# Designing a minibinder for a Robiginitomaculaceae response regulatory domain

This site asks a binder to cover greasy side chains while accommodating charges of both signs. The target, a response regulatory domain-containing protein from Robiginitomaculaceae, presents M15, F16 and F19 on a helix and F107 on a loop, among acidic residues such as D10, E13 and D23 and basic ones such as K22, K85 and R110. All structures and binding effects here are computed, and none is measured.

Target: MRRFLLVDDDEHEFMFVKFLLKDRYKNDFTLTYAQNIEEAQTHLAKEGVDVILLDDRLSRGLTSADSIPQLQKAAFNVPIIVISKDIDAKHLKDRRRLGITKVVDKFKLRDELANGLLD

Starting binder: SDDDEPEEGLSPEELKLLKMRRKYRRERIALLKEIDKLEKEGDSEKVEKRKKELNKRVKEYTDEIQKYIAKSRAAKKQSLLDIKKKQ

Predicted complex (target, then binder):
């Protein structure tokens, strides 16, 4: 059973990601939701997470370049998949330096899951 | 958040893409809320019908959005080439 953490300030995206994961994996996963970095750090400190699904843009202009270092303080070696509406954004150019496992186009997420993104 | 994107300075193709994304997001949310309601009511047949509808719509919008992303990038590239020719 894989344990996912979604970090996204939009609760309606949480509803959608949950739908997609249930469609792909049925009940063979867990999904924890954090609306901001503080909530994500709290979850990471309390329980194991196998993959972090991180929205590239959070509230107050934060990008994944700001978010990832803060998440890594709470979760050593957890893969981070960045979900972005603009995969060509400048801050995403050096994905390995940021510690990003993969950047996924937000509008292709269903297709990426079908192709084994989280298997 | 995706809903707060400004409309100022967008090309016609970029503006259309933004409006397509907003429409898709609204439709997706409506279907998700309907599925949640039907699950609470225990109507398994309607739940499955709406889930199939949502999956179909997600695929259709993915294809549509990718087409417009490619068109928007091509239009921006051509505009930059036109500027270079004037210089």
């Amino acid at each position: 059973m894989r344990r996912f953490l979604l970090v996204d300030d939009d609760e309606h995206e949480f509803m959608f990601v949950k739908f997609l994961l249930k469609d792909r994996y049925k009940n063979d996963f867990t999904l924890t939701y954090a609306q901001n970095i503080e909530e994500a750090q709290t979850h990471l400190a309390k329980e194991g997470v196998d993959v972090i699904l991180l929205d590239d843009r959070l509230s107050r202009g934060l990008t994944s370049a700001d978010s990832i270092p803060q998440l890594q303080k709470a979760a050593f070696n957890v893969p981070i998949i960045v979900i972005s509406k603009d995969i060509d954004a400048k801050h995403l150019k050096d994905r390995r330096r940021l510690g990003i496992t993969k950047v996924v186009d937000k509008f292709k997420l269903r297709d990426e899951l079908a192709n084994g993104l989280l298997d | 958040s995706d809903d707060d994107e400004p409309e100022e300075g967008l090309s016609p193709e970029e503006l259309k893409l933004l409006k397509m994304r907003r429409k898709y997001r609204r439709e997706r949310i409506a279907l998700l809320k309907e599925i949640d309601k039907l699950e609470k009511e225990g109507d398994s047949e309607k739940v499955e019908k709406r889930k199939k509808e949502l999956n179909k719509r997600v695929k259709e919008y993915t294809d549509e959005i990718q087409k417009y992303i490619a068109k928007s990038r091509a239009a921006k590239k051509q505009s930059l080439l036109d500027i270079k020719k004037k210089q």

The 87-residue binder meets the site with two helices and an N-terminal loop. Each trial makes replacements in the working design, the best binder so far, and is compared with it.

## Trial 1: R28H/I29T/L32F/N55E

On binder helix 1, R28 pairs with target E13 and lies against F16, I29 touches target H12, and L32 covers target M15, F16 and F19. On helix 2, N55 touches target F19 and hydrogen-bonds to D23 and R110.

Together, the replacements are predicted to make the binder bind far worse. No reliable complex emerges, so the effect of each is unknown.

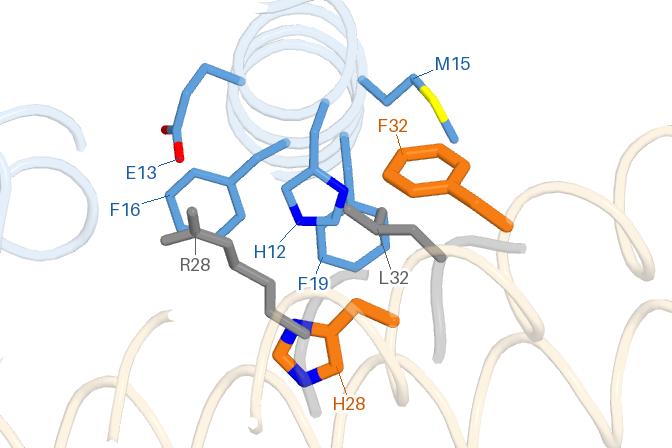
L32F and R28H near target H12, E13, M15, F16 and F19, with old side chains gray, new ones orange and target residues blue. These views use one predicted model apiece and draw its polar contacts as dashes; only those that persist from model to model count as bonds in the text.

## Trial 2: E5Y/I29H/N55A

Binder E5, in the loop, rests against target K85 in a salt bridge. I29 contacts target H12, and N55 bonds to target D23 and R110.

There is reason to expect much weaker binding. The placement is uncertain, but tyrosine lacks glutamate's charge and alanine cannot make asparagine's side-chain hydrogen bonds, either of which may matter.

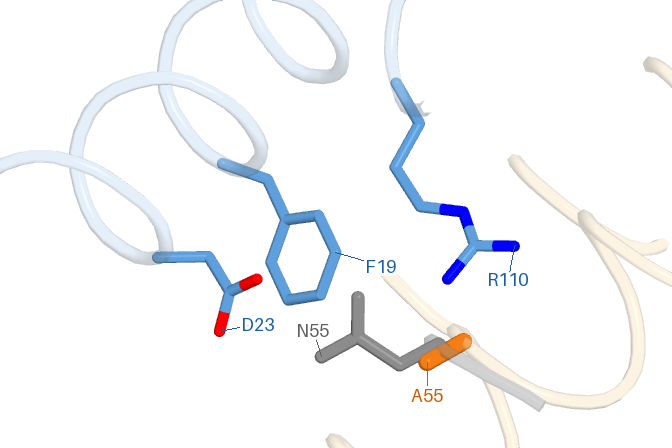
N55A beside target F19, D23 and R110.

## Trial 3: L17N/R28I/N55F/Y61A

Binder L17 and Y61 have no lasting target contact, while R28 and N55 supply polar links to target E13, D23 and R110.

Modelled against the target, this variant shows a large loss in affinity. I28 touches target F16 and F107, A61 meets F107, and F55 lies against target F19, D23 and R110. The added nonpolar contact probably fails to repay the lost salt bridge and hydrogen bonds. Binder D3 also approaches the like-charged target D10.

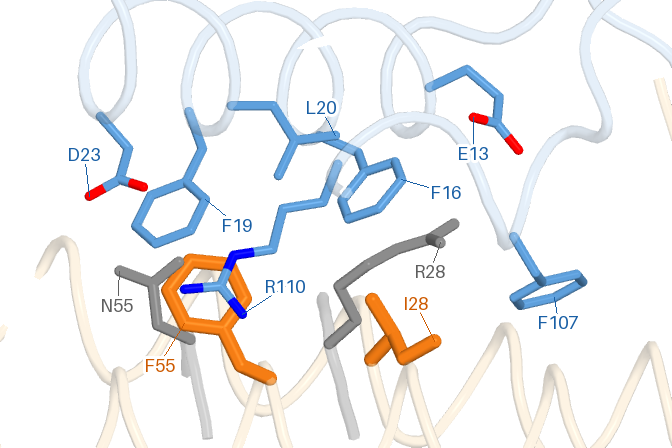
N55F and R28I among target E13, F16, F19, D23, F107 and R110.

## Trial 4: S1N/K51S/T62A

Binder S1 grazes target D9 and R57. On helix 2, K51 rests on target F19 and T62 hydrogen-bonds to the backbone of target F107.

Predicted affinity improves, and all three replacements enter the working design. N1 settles against target D10, S51 still touches F19, and A62 only brushes F107. Binder E39 gains a salt bridge to target K22, while E5 keeps its pairing with K85 but loses the packing. The new contacts may outweigh the lost hydrogen bond, though no single replacement can be credited.

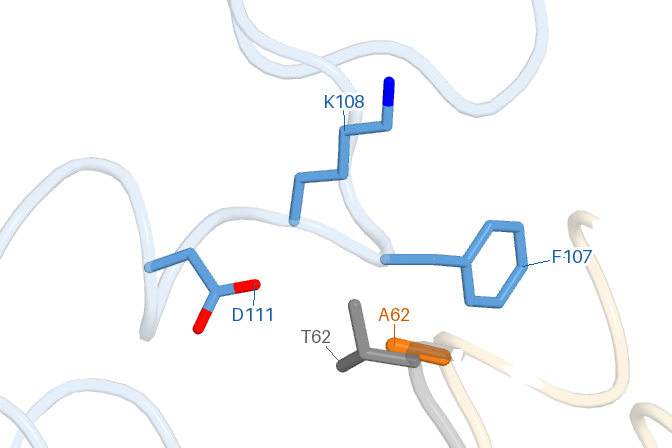
T62A near target F107, K108 and D111.

## Trial 5: R21Y/E39R/I65V

Binder R21 and I65, on different helices, both contact target F107. E39 pairs with target K22.

The set is predicted to make binding far worse, and no dependable pose is found. Arginine at 39 would put a positive charge near target K22, a plausible but untested cause.

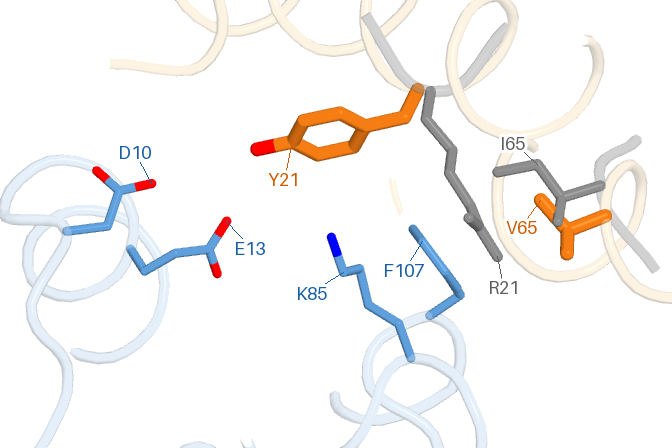
R21Y and I65V laid onto the earlier design's pose, with target D10, E13, K85 and F107.

## Trial 6: N1Q/Y24F/I29V/V58A

Binder N1 touches target D10, Y24 target F107, and I29 target H12. V58 sits against target F16 and R110.

Weaker binding is expected. Q1 and V29 keep their partners, but F24 has no stable contact and A58 reaches only F16. Thinner packing may explain the loss, along with binder D63 nearing the like-charged target D111.

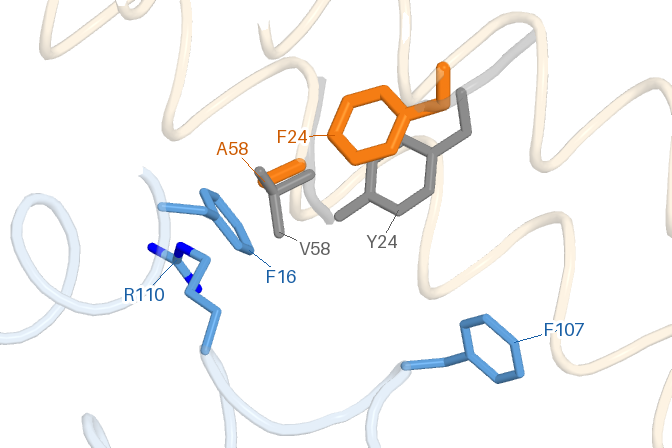
V58A and Y24F with target F16, F107 and R110.

## Trial 7: E5K/Y24K/I29K/L54I

Binder E5 pairs with target K85, while Y24, I29 and L54 lie against target F107, H12 and F19 respectively.

The variant shows a large computed loss in affinity. K29 adds a hydrogen bond to H12 and I54 stays on F19, but K5 and K24 disengage. Binder R21 also comes close to target K85, suggesting that this lysine is poorly served by a more positive binder.

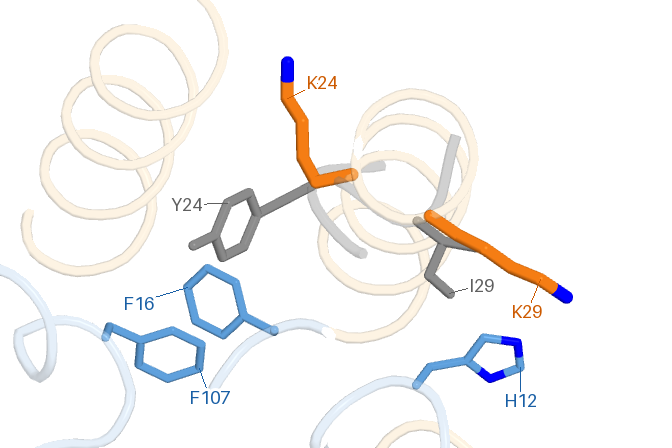
I29K and Y24K with target H12, F16 and F107.

## Trial 8: R25Y/L54E/N55H

Binder R25, on helix 1, forms a salt bridge with target D10. L54 and N55 both touch target F19, and N55 also bonds to D23 and R110.

Predicted affinity falls far below that of the working design. The complex is too uncertain to read, although removing an ion pair and putting a carboxylate beside a phenyl ring could both be costly.

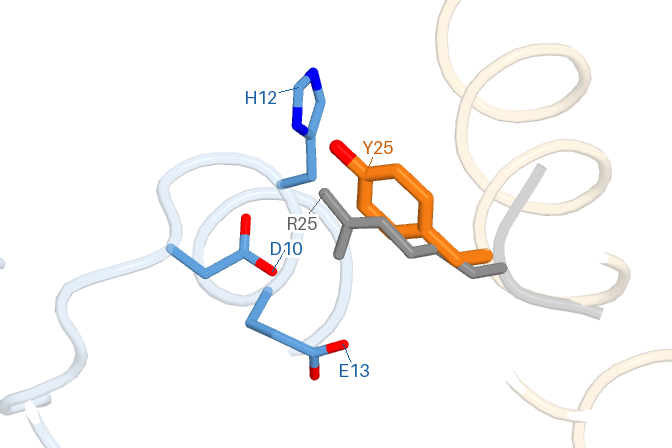
R25Y laid onto the earlier design's pose, with target D10, H12 and E13.

## Trial 9: R28V/V58E/A62F/Q66W

Binder R28 contacts target E13 and F16. Along helix 2, V58 touches target F16 and R110, A62 skims target F107, and Q66 rests on target K108.

These replacements make the binder much worse in the prediction, despite new contacts. E58 pairs with R110, F62 lies on F107 and K108, and W66 stays on K108. However, V28 gives up E13, binder I65 leaves F107, and E58 brings charge against F16, any of which might offset the gains.

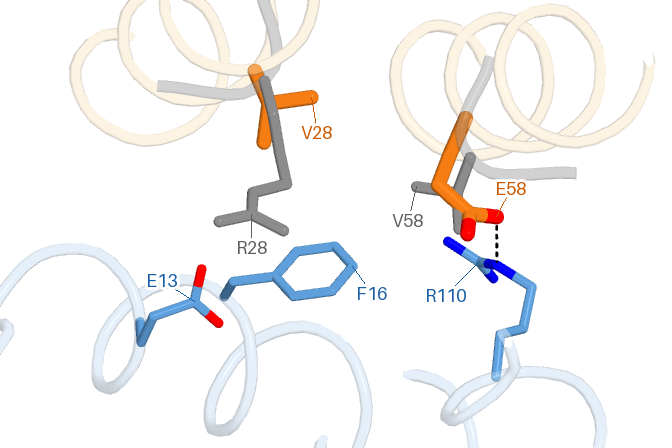
V58E and R28V with target E13, F16 and R110.

## Trial 10: R25F/L32Q/V58G/R73Q

Binder R25 and R73 pair with target D10 and D88. L32 and V58 cover the patch around target F16.

Binding is expected to be far weaker, and the model settles on no trustworthy arrangement. The set removes both ion pairs and nonpolar bulk, and glycine may also loosen helix 2.

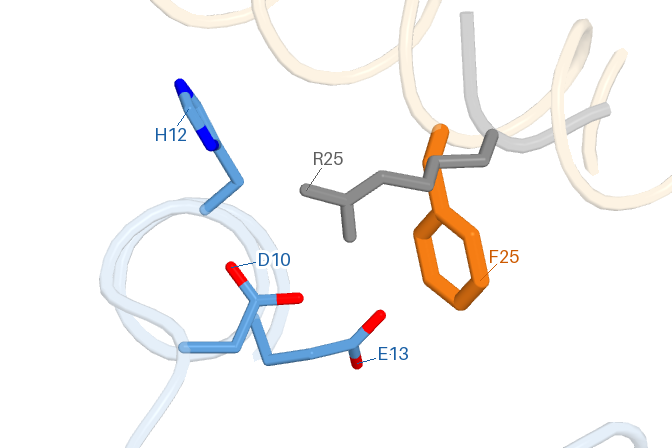
R25F laid onto the earlier design's pose, with target D10, H12 and E13.

## Trial 11: D2Y/L32Q/I65L

Binder D2 pairs with target K85, L32 spans target M15, F16 and F19, and I65 touches target F107.

Against the target, the variant shows a steep predicted drop in affinity. Y2 lies on K85 and F107 without a salt bridge, L65 keeps F107, and Q32 retains only F16. A polar amide probably covers this greasy patch poorly.

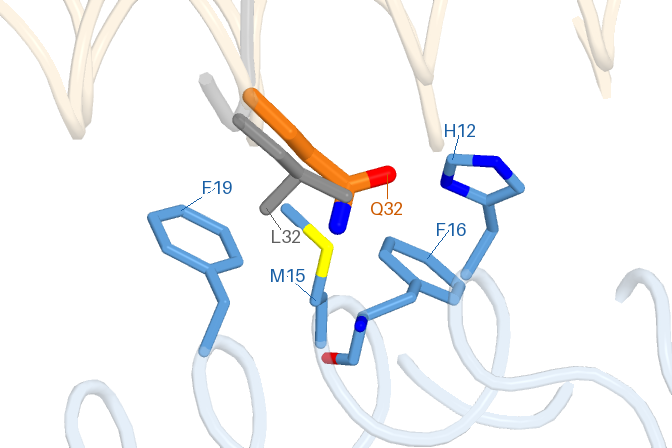
L32Q beside target H12, M15, F16 and F19.

## Trial 12: E5R/Y24I/E39F/I65V

Binder E5 and E39 pair with target K85 and K22, while Y24 and I65 contact target F107.

Computed affinity is diminished relative to the working design. I24 and V65 both keep F107, but R5 puts like charge near K85 and F39 finds no lasting partner. The lost ion pairs are the likelier explanation.

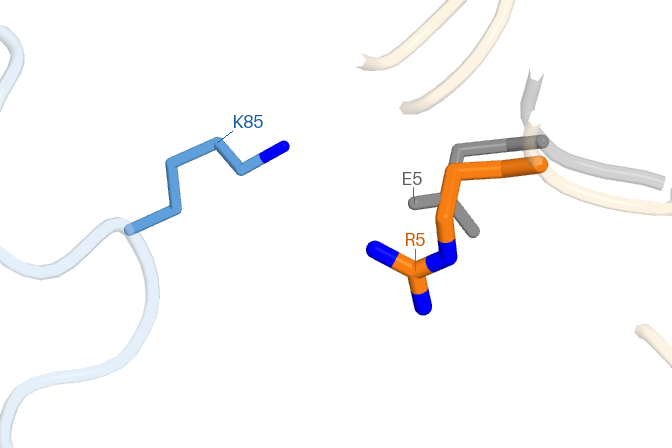
E5R next to target K85.

## Trial 13: N1T/R21E/L32I/N55S

Binder N1 touches target D10 and R21 target F107. L32 and N55 both meet target F19, with N55 also bonding to D23 and R110.

The prediction is that this set binds worse. E21 keeps F107 and gains a salt bridge to target K85. However, I32 loses F19, S55 hardly reaches the old partners, and T1 just grazes target D9. Poorer coverage around F19 may outweigh the new ion pair.

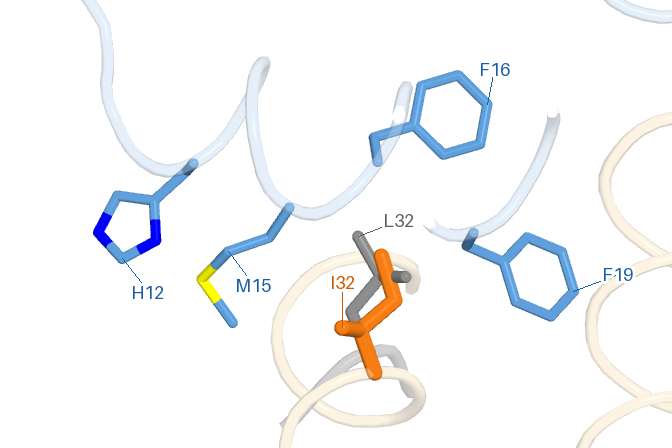
L32I beside target H12, M15, F16 and F19.

## Trial 14: N1T/R21K/L32V

Binder N1 rests on target D10, R21 on target F107, and L32 across target M15, F16 and F19.

There is reason to expect weaker binding. K21 keeps F107, T1 makes only glancing contact, and V32 reaches M15 alone. Valine seems too short for the patch, and new links from binder R25 and K33 to target E13 and H12 apparently do not compensate.

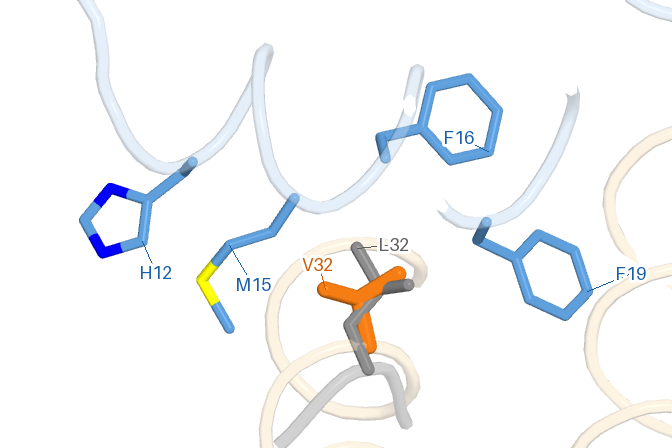
L32V beside target H12, M15, F16 and F19.

## Trial 15: R28K/Y68Q/I69Q/S72V

Binder R28 pairs with target E13 and lies on F16. Y68, I69 and S72, on helix 2, make no persistent target contact.

The variant shows a predicted gain in affinity and becomes the working design. K28 preserves both of arginine's interactions, Q69 brushes target K85, D105 and F107, and Q68 and V72 stay unengaged. Binder K59 now rests against target R110. These modest changes do not clearly explain the gain.

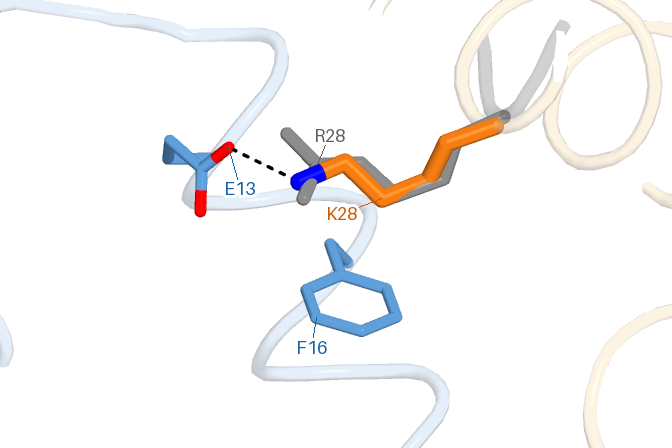
R28K with target E13 and F16.

## Trial 16: D2E/I29Y/L54I/K59W

Binder D2 pairs with target K85, I29 touches target H12, and L54 target F19. K59 lies against target R110 despite their like charges.

Predicted affinity is greatly diminished. Y29 touches H12 and M15 and I54 keeps F19, but W59 disengages, and E2 trades K85 for a position near the acidic target D10. Even a charge-preserving replacement can apparently turn attraction into repulsion, though the others may contribute.

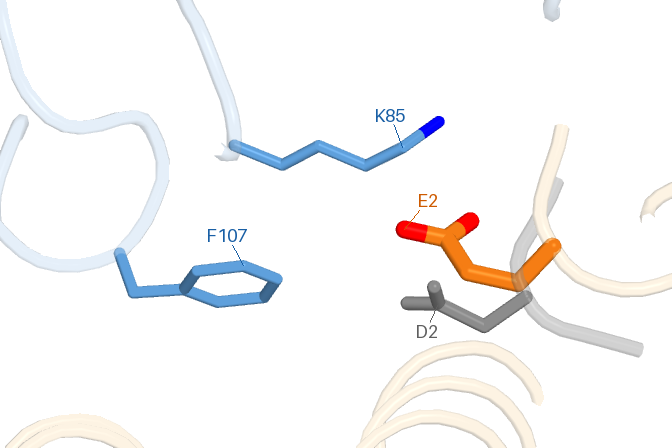
D2E with target K85 and F107.

## The final design

The best design overall comes from trial 15 and carries S1N/R28K/K51S/T62A/Y68Q/I69Q/S72V. It is predicted to bind better than the starting binder, with a confidently modelled interface.

Final binder: NDDDEPEEGLSPEELKLLKMRRKYRREKIALLKEIDKLEKEGDSEKVEKRSKELNKRVKEYADEIQKQQAKVRAAKKQSLLDIKKKQ

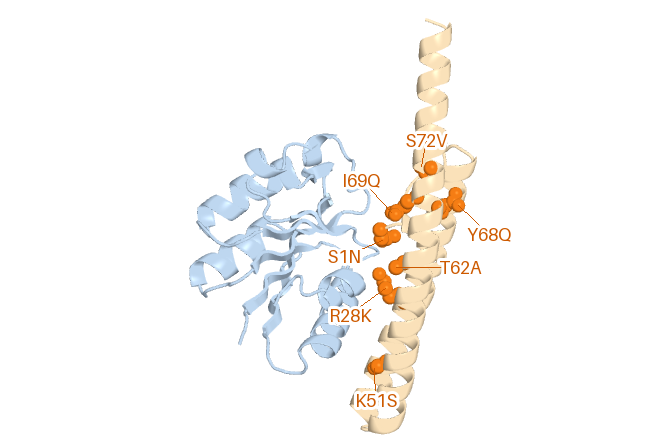
The whole final complex, with the target pale blue, the binder pale orange and side chains that differ from the start as orange spheres.

## What this target wants

Because every trial combines replacements, preferences at single positions are inferences. The predictions favor a nonpolar center, with binder L32 spanning target M15, F16 and F19, supported by I29, I35, L54 and V58. Binder R21, Y24 and I65 cover target F107. At binder position 55 they favor asparagine, which touches target F19 while hydrogen-bonding to D23 and R110.

Around that center they favor complementary charges: binder D2 and E5 for target K85, E39 for target K22, R25 for target D10, and lysine or arginine at 28 for target E13. Binder positions 51 and 62 tolerate small side chains.

The predictions argue against shorter, β-branched or polar residues at binder position 32, positive charge at 5 or 39, and giving up salt bridges or N55's hydrogen bonds for extra bulk.